Researcher: The target is a DUF309 domain-containing protein from Bacillales, with this sequence: MYSQAYIDYLVHFHGDRDYFECHELLEEHWKKDERGHRNIIWVGLIQIAVSLYHHRRQNFAGAKRTMQKALAILTKEEENIAQLGLNYPSLLKLLRKQLALIDTYQPYKSINLPIEDPALLRACKQRSTDKQLVWLSASNLQNDAIVHRHSTRDRSDVIEERQANLLAKQNNR

The starting design is a 66-residue minibinder: DELAEDAREALDALDSGSSSFSPPLRFAAFFAYVGWEQGSDDFDDGDLSEAERRRLRRVRERLREL

Predicted starting complex, target first:
């Protein structure tokens, strides 16, 4: 059974291509574990999304740096990638091709991660429907809210999440 | 464990003074925390404004105090 955070990461990654939301989902998931028990695989997946965020905004230096870090992590994580229902050789081939495109200043184009577990694919498709997203959509480069993110996100949700986290810490005292 | 929570609170405290943190600054702060946990300081802030770099420096300074 895949975590909801990971399914939602894949849904946003392949649906509305909201790479900032991909980062927020897995950062929150990664931080829930205690130090020493955190799985670096989430950081690797975050680096993929952040690389695409930068590439789409034509920040090739940022896109290259983050993709290089994603590959550095993920080349050591074959078992974790397989446990996440992804095809490991296909993933590395895809990301190395993506790095080469970034390094030669090619324009951004969305990519699709190689999901090989049919149960994961079914969960992602169902969750995409629940969120009114179209699975495997091409990027909408004219959607300023998602491409830039910082100009249109409702800040009340972020404030509520921080307040809930502060209350949870106070209750653990 | 408490260091991880302190680092998150340091980042959130900087955000509470500015709900307008850009996604690049959010990425940079998160990766600064990850690097600090691993004993690395390999972050490039070339895409940040001067104001954003100043905020990132404060995040990094608070991490060093932990």
């Amino acid at each position: 059974m895949y975590s909801q955070a990971y399914i939602d990461y894949l849904v946003h990654f392949h649906g509305d291509r909201d790479y900032f939301e991909c980062h927020e989902l897995l950062e929150e998931h990664w931080k829930k574990d205690e130090r020493g028990h955190r799985n670096i695989i989430w950081v690797g997946l975050i680096q993929i999304a952040v690389s695409l965020y930068h590439h789409r905004r034509q920040n090739f230096a940022g896109a290259k740096r983050t993709m290089q870090k994603a590959l550095a992590i993920l080349t050591k994580e074959e078992e974790n990638i397989a446990q996440l229902g992804l095809n490991y050789p296909s993933l590395l081939k895809l990301l190395r091709k993506q790095l080469a495109l970034i390094d030669t200043y090619q324009p951004y184009k969305s990519i699709n991660l190689p999901i090989e577990d049919p149960a994961l694919l079914r969960a992602c498709k169902q969750r995409s429907t629940d969120k009114q997203l179209v699975w495997l959509s091409a990027s909408n480069l004219q959607n300023d809210a998602i491409v830039h993110r910082h100009s249109t996100r409702d800040r009340s949700d972020v404030i509520e999440e921080r307040q809930a986290n502060l209350l949870a810490k106070q209750n653990n005292r | 464990d408490e260091l991880a929570e302190d680092a998150r609170e340091a980042l959130d405290a900087l955000d509470s003074g500015s709900s307008s943190f850009s996604p690049p600054l959010r990425f940079a702060a998160f990766f600064a925390y990850v690097g600090w946990e691993q004993g690395s300081d390999d972050f490039d802030d070339g895409d940040l404004s001067e104001a954003e770099r100043r905020r990132l420096r404060r995040v990094r300074e608070r991490l060093r105090e932990l």

Where do they meet?

Modeller: All the structures and outcomes here are computed predictions, with nothing measured by experiment. The binder's second helix lies across a mostly helical site. Its Phe27, Phe30, Phe31 and Val34 cover a largely nonpolar patch that includes target Phe20, His23, Trp30, Val43, Ile46, Val50 and Tyr53. Around the rim, acidic binder residues pair with target Arg35, Arg38, Arg65 and Lys69. Each round mutates the baseline, meaning the best binder so far, and is compared with it.

Researcher: What does Glu9Tyr + Arg26Lys do?

Modeller: Binder Glu9 rests against target Lys169, while binder Arg26 lies on target Phe20 and forms a salt bridge with Glu24. The ranking is about the same, so the baseline stays. The tyrosine finds no lasting partner. Lysine keeps arginine's contacts, probably because it too offers a long chain with a positive tip.

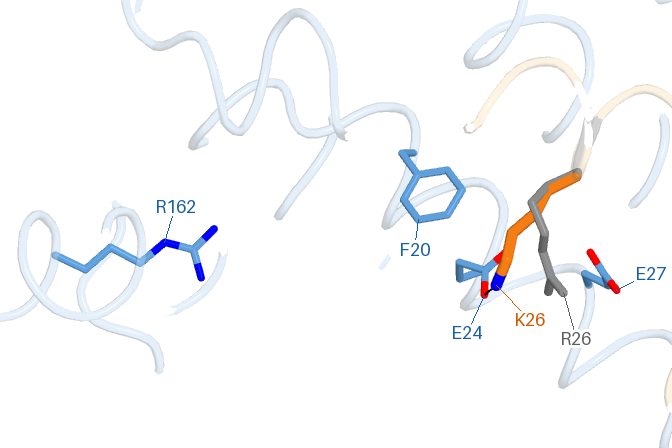
Arg26Lys, with the old side chain gray, the new one orange, and target Phe20, Glu24, Glu27 and Arg162 blue. Here and below, any dashes link polar atoms that lie close in one sampled model; the text follows the consensus of the predictions, so the two can differ.

Researcher: And Ser20Glu + Glu37Tyr?

Modeller: Binder Ser20, in a loop, has no steady contact, while Glu37 pairs with target Arg35 and Arg38. The variant ranks lower and cannot be placed reliably. Removing the charge that faces those arginines is a plausible cause, though the mutations aren't separated.

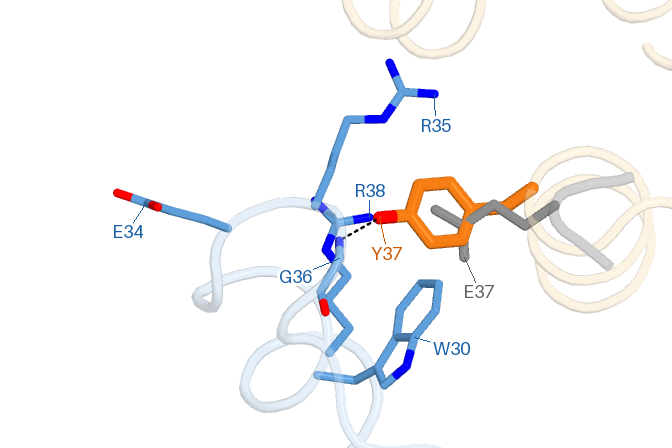
Glu37Tyr with target Trp30, Arg35 and Arg38.

Researcher: Binder Asp12, in the first helix, touches target Arg162. What about Asp12Glu?

Modeller: It ranks about level and isn't kept. The pose shifts, the new glutamate has no regular partner, and binder Glu37 loses its salt bridge to target Arg35. Those contacts therefore seem dispensable.

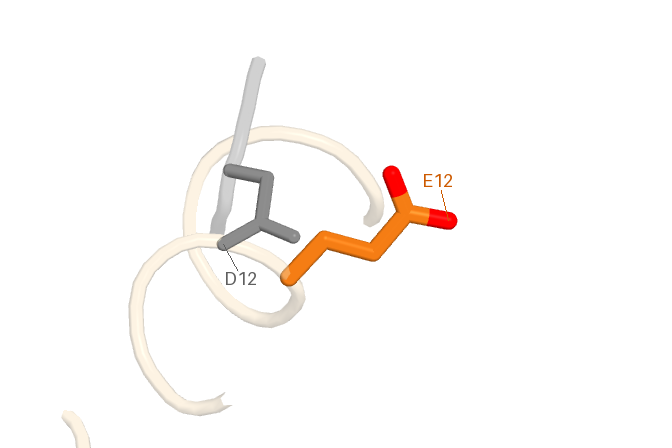
Asp12Glu, with the old binder laid onto the new pose.

Researcher: How does Pro23Trp fare?

Modeller: Binder Pro23, near the start of the second helix, nestles against target Phe20, Tyr53, Arg149 and His150. Tryptophan is predicted to diminish binding. No dependable pose emerges, so I can only infer that it is a poor substitute for proline's compact, rigid ring.

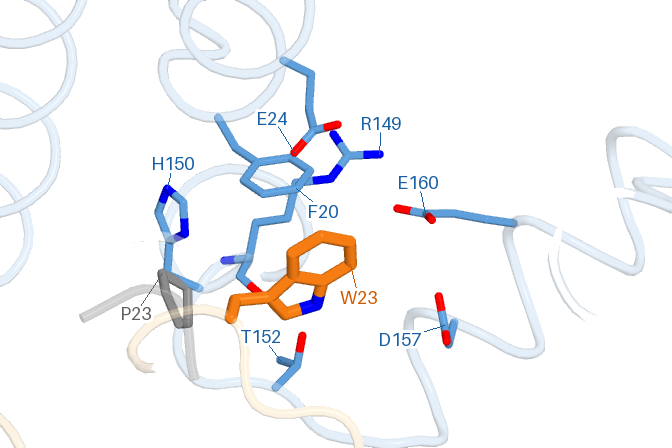
Pro23Trp with target Phe20, Glu24, Arg149 and His150.

Researcher: What comes of Ser19Ala + Ala29Ile?

Modeller: Neither Ser19 in the binder's loop nor Ala29 in its second helix holds onto the target. The pair ranks higher and becomes the baseline. The new residues make no steady contact either, the pose moves, and binder Glu37 loses its bridge to target Arg35. The contacts don't explain this improvement.

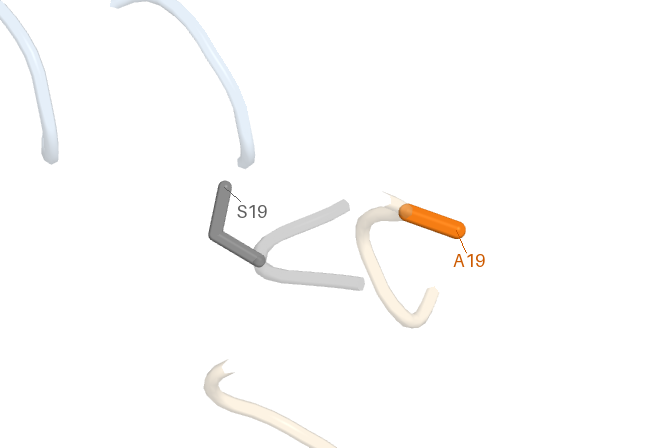
Ser19Ala, with the old binder superposed on the new pose.

Researcher: Binder Pro24 now sits against target Tyr53 and His54. What does Pro24Leu do?

Modeller: It is predicted to stabilize the complex and is carried forward. Leucine only grazes those residues. In the shifted pose, binder Asp44 gains a salt bridge to target Lys69, while some contacts go, including binder Phe31 with target Val50. The benefit may come from a freer backbone letting the helix settle differently.

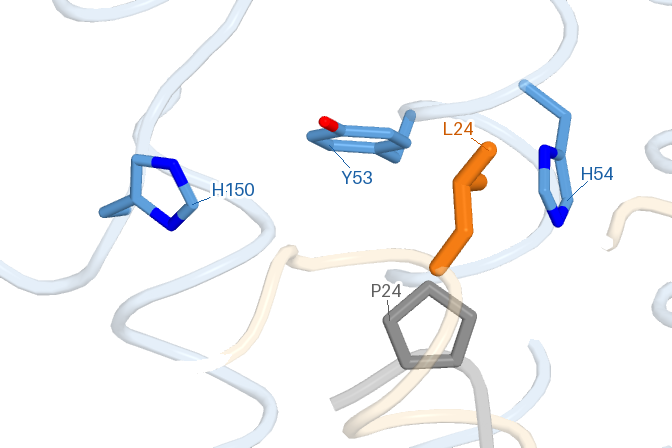
Pro24Leu with target Tyr53, His54 and His150.

Researcher: And Pro23Val, next door?

Modeller: That proline currently touches target Phe20, Tyr53 and His150. Valine brings a large predicted loss, with no trustworthy placement. Since valine is close to proline in size, bulk alone is an unlikely explanation. The ring's shape or its restraint on the backbone may be what matters.

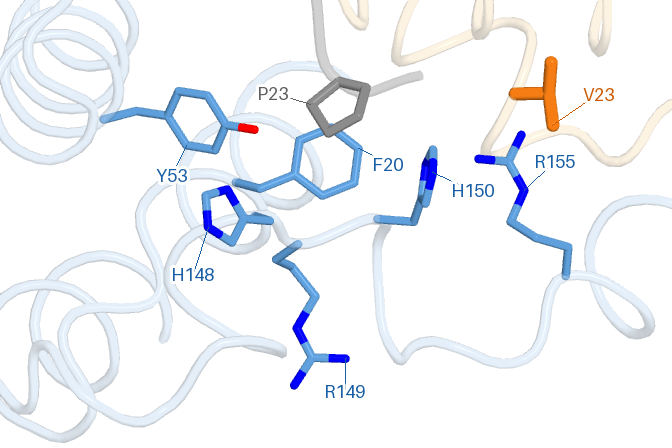
Pro23Val laid onto the earlier pose, with target Phe20, Tyr53 and His150.

Researcher: What happens with Glu37Asn + Gln38Ala?

Modeller: Binder Glu37 lies against target Trp30 and bridges to Arg35 and Arg38, while binder Gln38 just brushes target Ile40. This variant ranks far lower, and its pose is uncertain. A shorter, neutral asparagine cannot form those salt bridges, which may explain the drop, although the alanine could contribute.

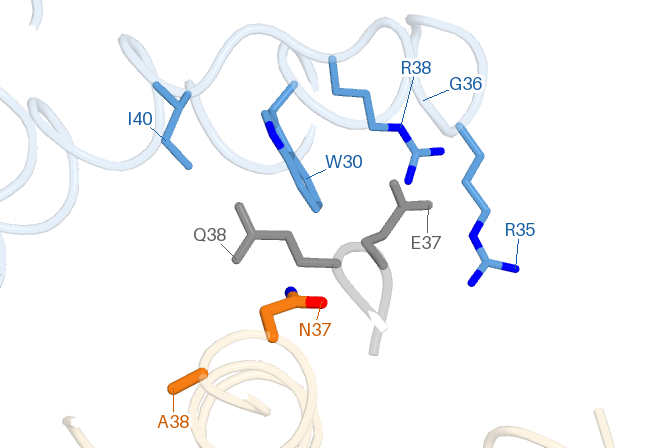
Glu37Asn + Gln38Ala on the earlier pose, with target Trp30, Arg35, Arg38 and Ile40.

Researcher: How about Asp12Gln + Phe27Arg?

Modeller: Binder Asp12 now has no steady contact, whereas Phe27 sits among target Phe20, His23, Val50, Tyr53 and His54. The pair is predicted to destabilize the complex greatly. Glutamine stays unengaged and arginine reaches most of the same residues, but the pose shifts and binder Pro23, Arg26 and Phe30 each lose some packing. Burying a charge in this largely nonpolar patch is probably costly.

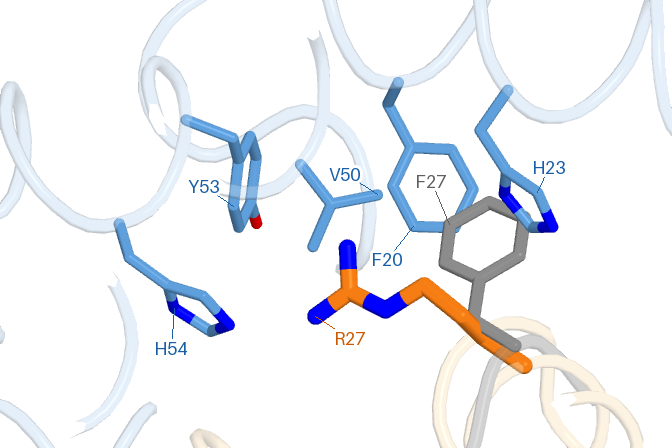
Phe27Arg overlaid in the new pose, with target Phe20, His23, Val50, Tyr53 and His54.

Researcher: What about Phe21Leu + Phe43Asp, in the binder's loops?

Modeller: Phe21 skims target His150, and Phe43 has no regular partner on the target. The result is a predicted loss. Leucine makes no steady contact, and the new aspartate only grazes target Lys69, whose salt bridge passes from binder Asp44 to Asp42 as the pose moves. The phenylalanines might support the binder's own loops, but the contacts leave the cause open.

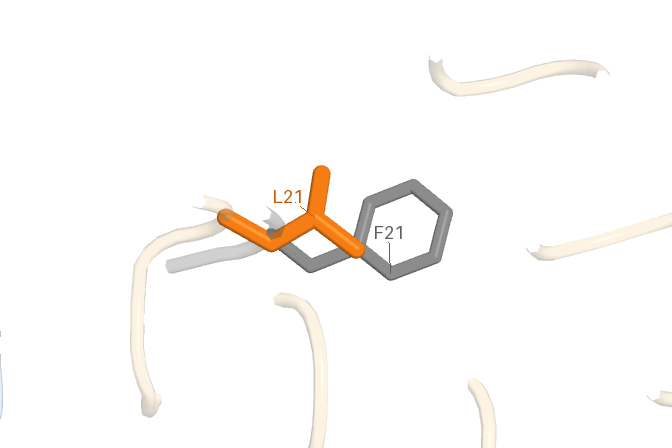
Close-up of Phe21Leu.

Researcher: And Glu9Asp + Phe27Trp?

Modeller: Binder Glu9 is now unengaged, and Phe27 occupies its patch around target Val50 and Tyr53. The variant ranks far lower. Aspartate finds no partner, while tryptophan keeps most of the packing and adds a hydrogen bond to target His23. However, the pose shifts and binder Phe30 loses that same histidine. The larger ring may displace its neighbours at a cost the hydrogen bond cannot repay.

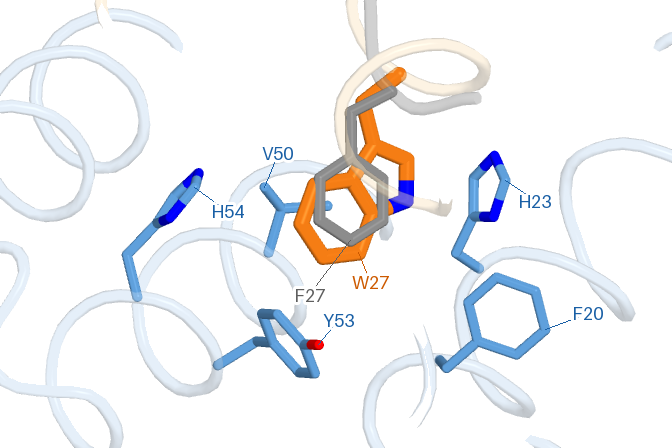
Phe27Trp with target Phe20, His23, Val50, Tyr53 and His54.

Researcher: What does Pro23Ser + Trp36Phe give?

Modeller: Binder Pro23 meets target Phe20, Tyr53 and His150. Binder Trp36 lies along target Arg35, with a backbone hydrogen bond to it. Together the mutations are predicted to diminish binding sharply, leaving no reliable pose. Earlier rounds make the proline the likelier cause, though the phenylalanine's share is unknown.

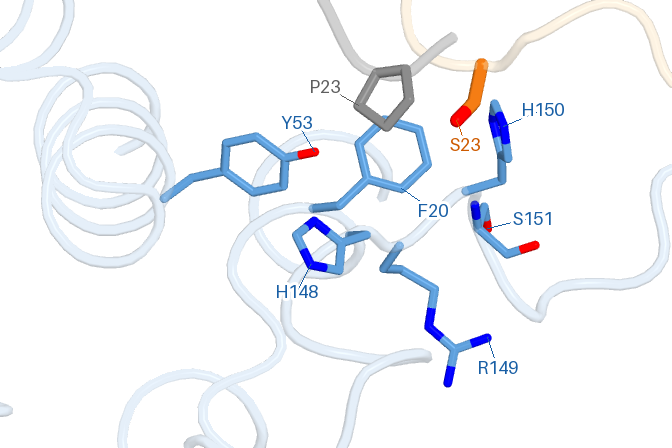
Pro23Ser on the earlier pose, with target Phe20, Tyr53 and His150.

Researcher: Binder Arg8 and Ala13, in the first helix, have no steady target contacts. What of Arg8Tyr + Ala13Asp?

Modeller: The ranking is essentially unchanged, and the baseline stands. In a shifted pose, tyrosine leans on target Lys31 while aspartate stays free. An extra contact at the edge need not improve a design.

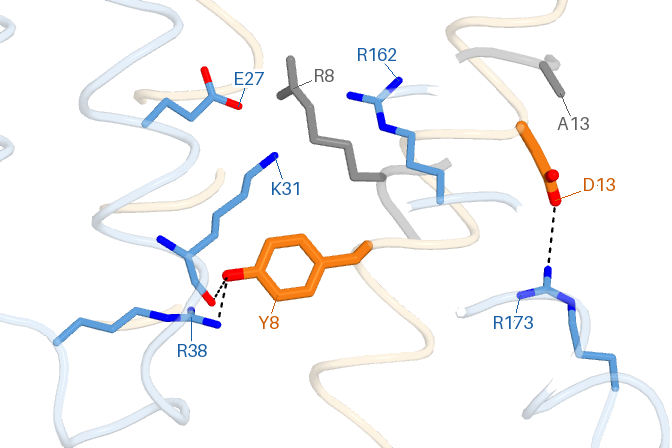
Arg8Tyr + Ala13Asp with target Glu27, Lys31, Arg38, Arg162 and Arg173.

Researcher: How does Phe31Asp + Gly46Ala fare?

Modeller: Binder Phe31 rests on target Gln47, and Gly46, in a binder loop, lightly touches target Arg65. The pair is predicted to boost binding and becomes the baseline. Aspartate hydrogen-bonds to target Gln47 and forms a salt bridge with Lys69, while alanine still only brushes Arg65. The pose also shifts, bringing binder Leu11 onto target Lys31. An acid probably suits this polar border better than a phenyl ring, though neither mutation is tried alone.

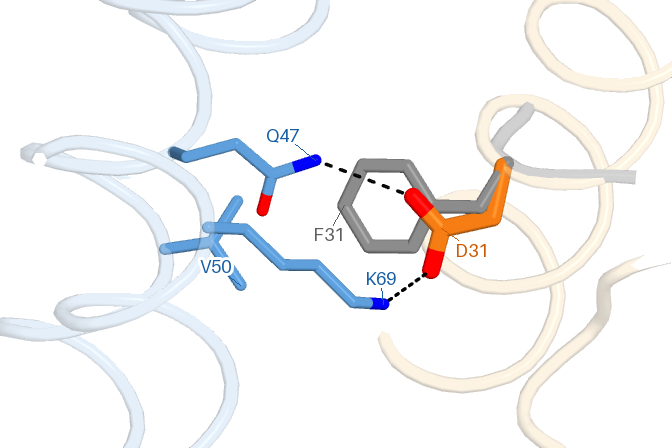
Phe31Asp with target Gln47, Val50 and Lys69.

Researcher: And Pro23Val + Glu61Arg on this baseline?

Modeller: Binder Pro23 still touches target Phe20 and Tyr53, while Glu61, in the binder's third helix, has no lasting contact. The predicted loss is large, and no pose is dependable. That echoes valine alone, so losing the proline could account for it.

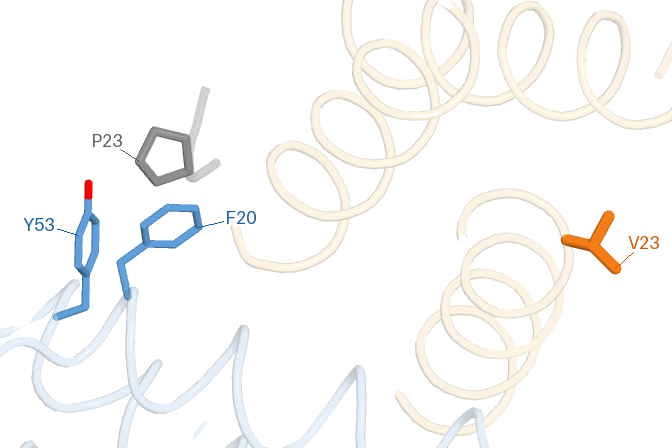
Pro23Val on the earlier pose, with target Phe20 and Tyr53.

Researcher: Binder Phe27 now contacts target Phe20, His23, Val50 and Tyr53. What does Phe27Leu do?

Modeller: It ranks far lower. Leucine touches the same residues, but the binder shifts. Despite some new contacts elsewhere, its Pro23 leaves target Tyr53 and its Asp31 loses the hydrogen bond to target Gln47. Alongside the arginine and tryptophan variants, this single mutation suggests that the site prefers a flat aromatic ring of phenylalanine's size.

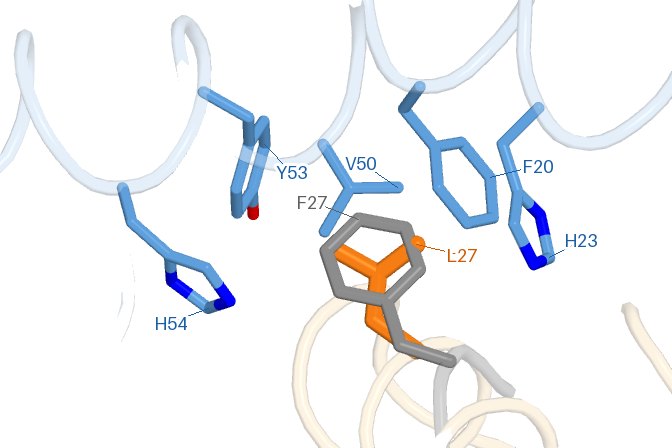
Phe27Leu with target Phe20, His23, Val50, Tyr53 and His54.

Researcher: What about Phe30Leu + Glu37Gln?

Modeller: Binder Phe30 spans target His23, Glu27, Trp30, Val43 and Ile46. Binder Glu37 lies against target Trp30 and Arg35, bridges to Arg38 and hydrogen-bonds to the backbone of Gly36. The change is predicted to destabilize the complex severely. In the shifted pose, leucine retains only target Trp30 and Ile46, and glutamine merely skims Ile40. Reduced packing and the missing charge could each be responsible.

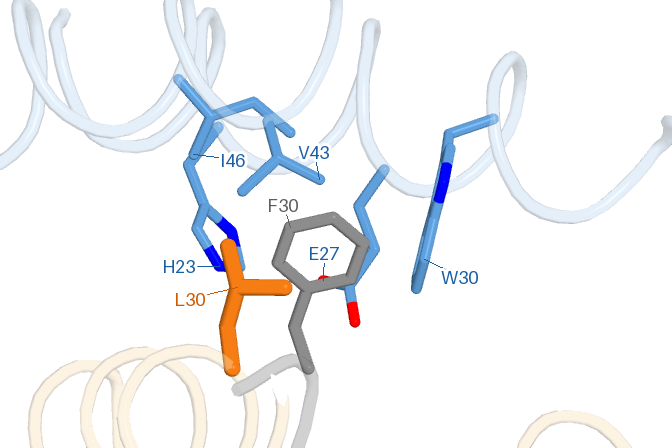
Phe30Leu with target His23, Glu27, Trp30, Val43 and Ile46.

Researcher: And Pro23Ser + Glu37Tyr?

Modeller: The proline meets target Phe20 and Tyr53 at one end of the helix, and the glutamate meets target Trp30, Arg35, Gly36 and Arg38 at the other. This ranks far lower. The binder adopts a different pose in which neither new residue has a steady contact, perhaps because both ends of the helix lose their anchors.

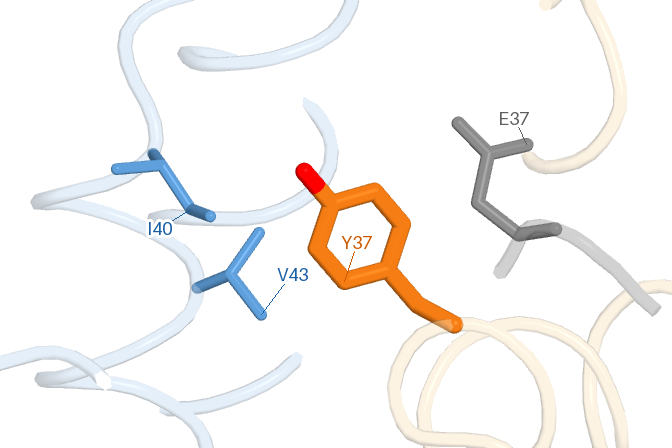
Glu37Tyr, with the old binder laid onto the new pose beside target Ile40 and Val43.

Researcher: What does Asp15Thr do?

Modeller: Binder Asp15, in the first helix, pairs with target Lys31 but also sits near the like charge of target Glu27. Threonine gives a predicted loss. It has no lasting partner, and binder Trp36 and Glu37 lose their hydrogen bonds to target Arg35 and Gly36. The salt bridge seems to be worth more than relief from the repulsion.

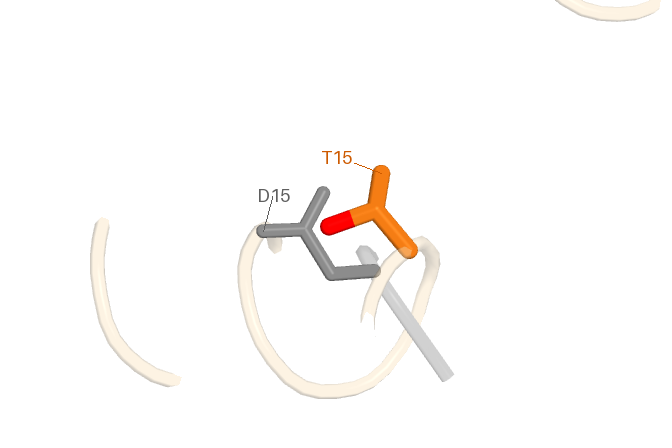
Asp15Thr, with the old binder superposed on the new pose.

Researcher: Which design is best overall?

Modeller: The one carrying Ser19Ala + Pro24Leu + Ala29Ile + Phe31Asp + Gly46Ala. It ranks far higher than the start, and its interface is predicted with confidence.

Its sequence is: DELAEDAREALDALDSGSASFSPLLRFAIFDAYVGWEQGSDDFDDADLSEAERRRLRRVRERLREL

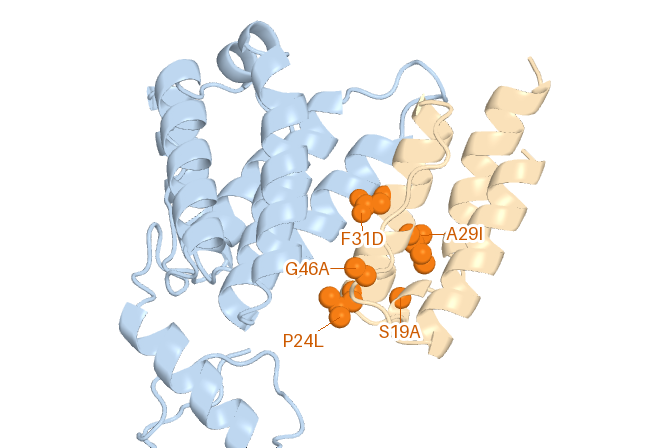
The final complex, with the target pale blue, the binder pale orange and the side chains that differ from the start as orange spheres.

Researcher: So what does this target want from a binder?

Modeller: The predictions favor a helix with a closely fitted nonpolar face. Single mutations support proline at binder position 23, against target Phe20 and Tyr53, and phenylalanine at binder position 27, which also reaches target His23 and Val50. Binder Phe30 and Glu37 look important too, though they change only alongside other residues. Binder Tyr33 and Val34 cover target Trp30 but are never varied.

Around that face, the predictions favor complementary charges. On the binder, that means acids at 15 for target Lys31, at 31 for target Gln47 and Lys69, at 37 for target Arg38, and at loop positions 44 and 47 for target Arg65. A positive residue at 26 faces target Glu24, and lysine appears to serve about as well as arginine. Leucine is preferred to proline at 24, while binder Ala19, Ile29 and Ala46 come with gains that can't be assigned individually.

The predictions disfavor replacing binder Pro23, making Phe27 larger, smaller or charged, and removing the acids at 15 or 37. Swapping out both loop phenylalanines, at 21 and 43, also looks best avoided.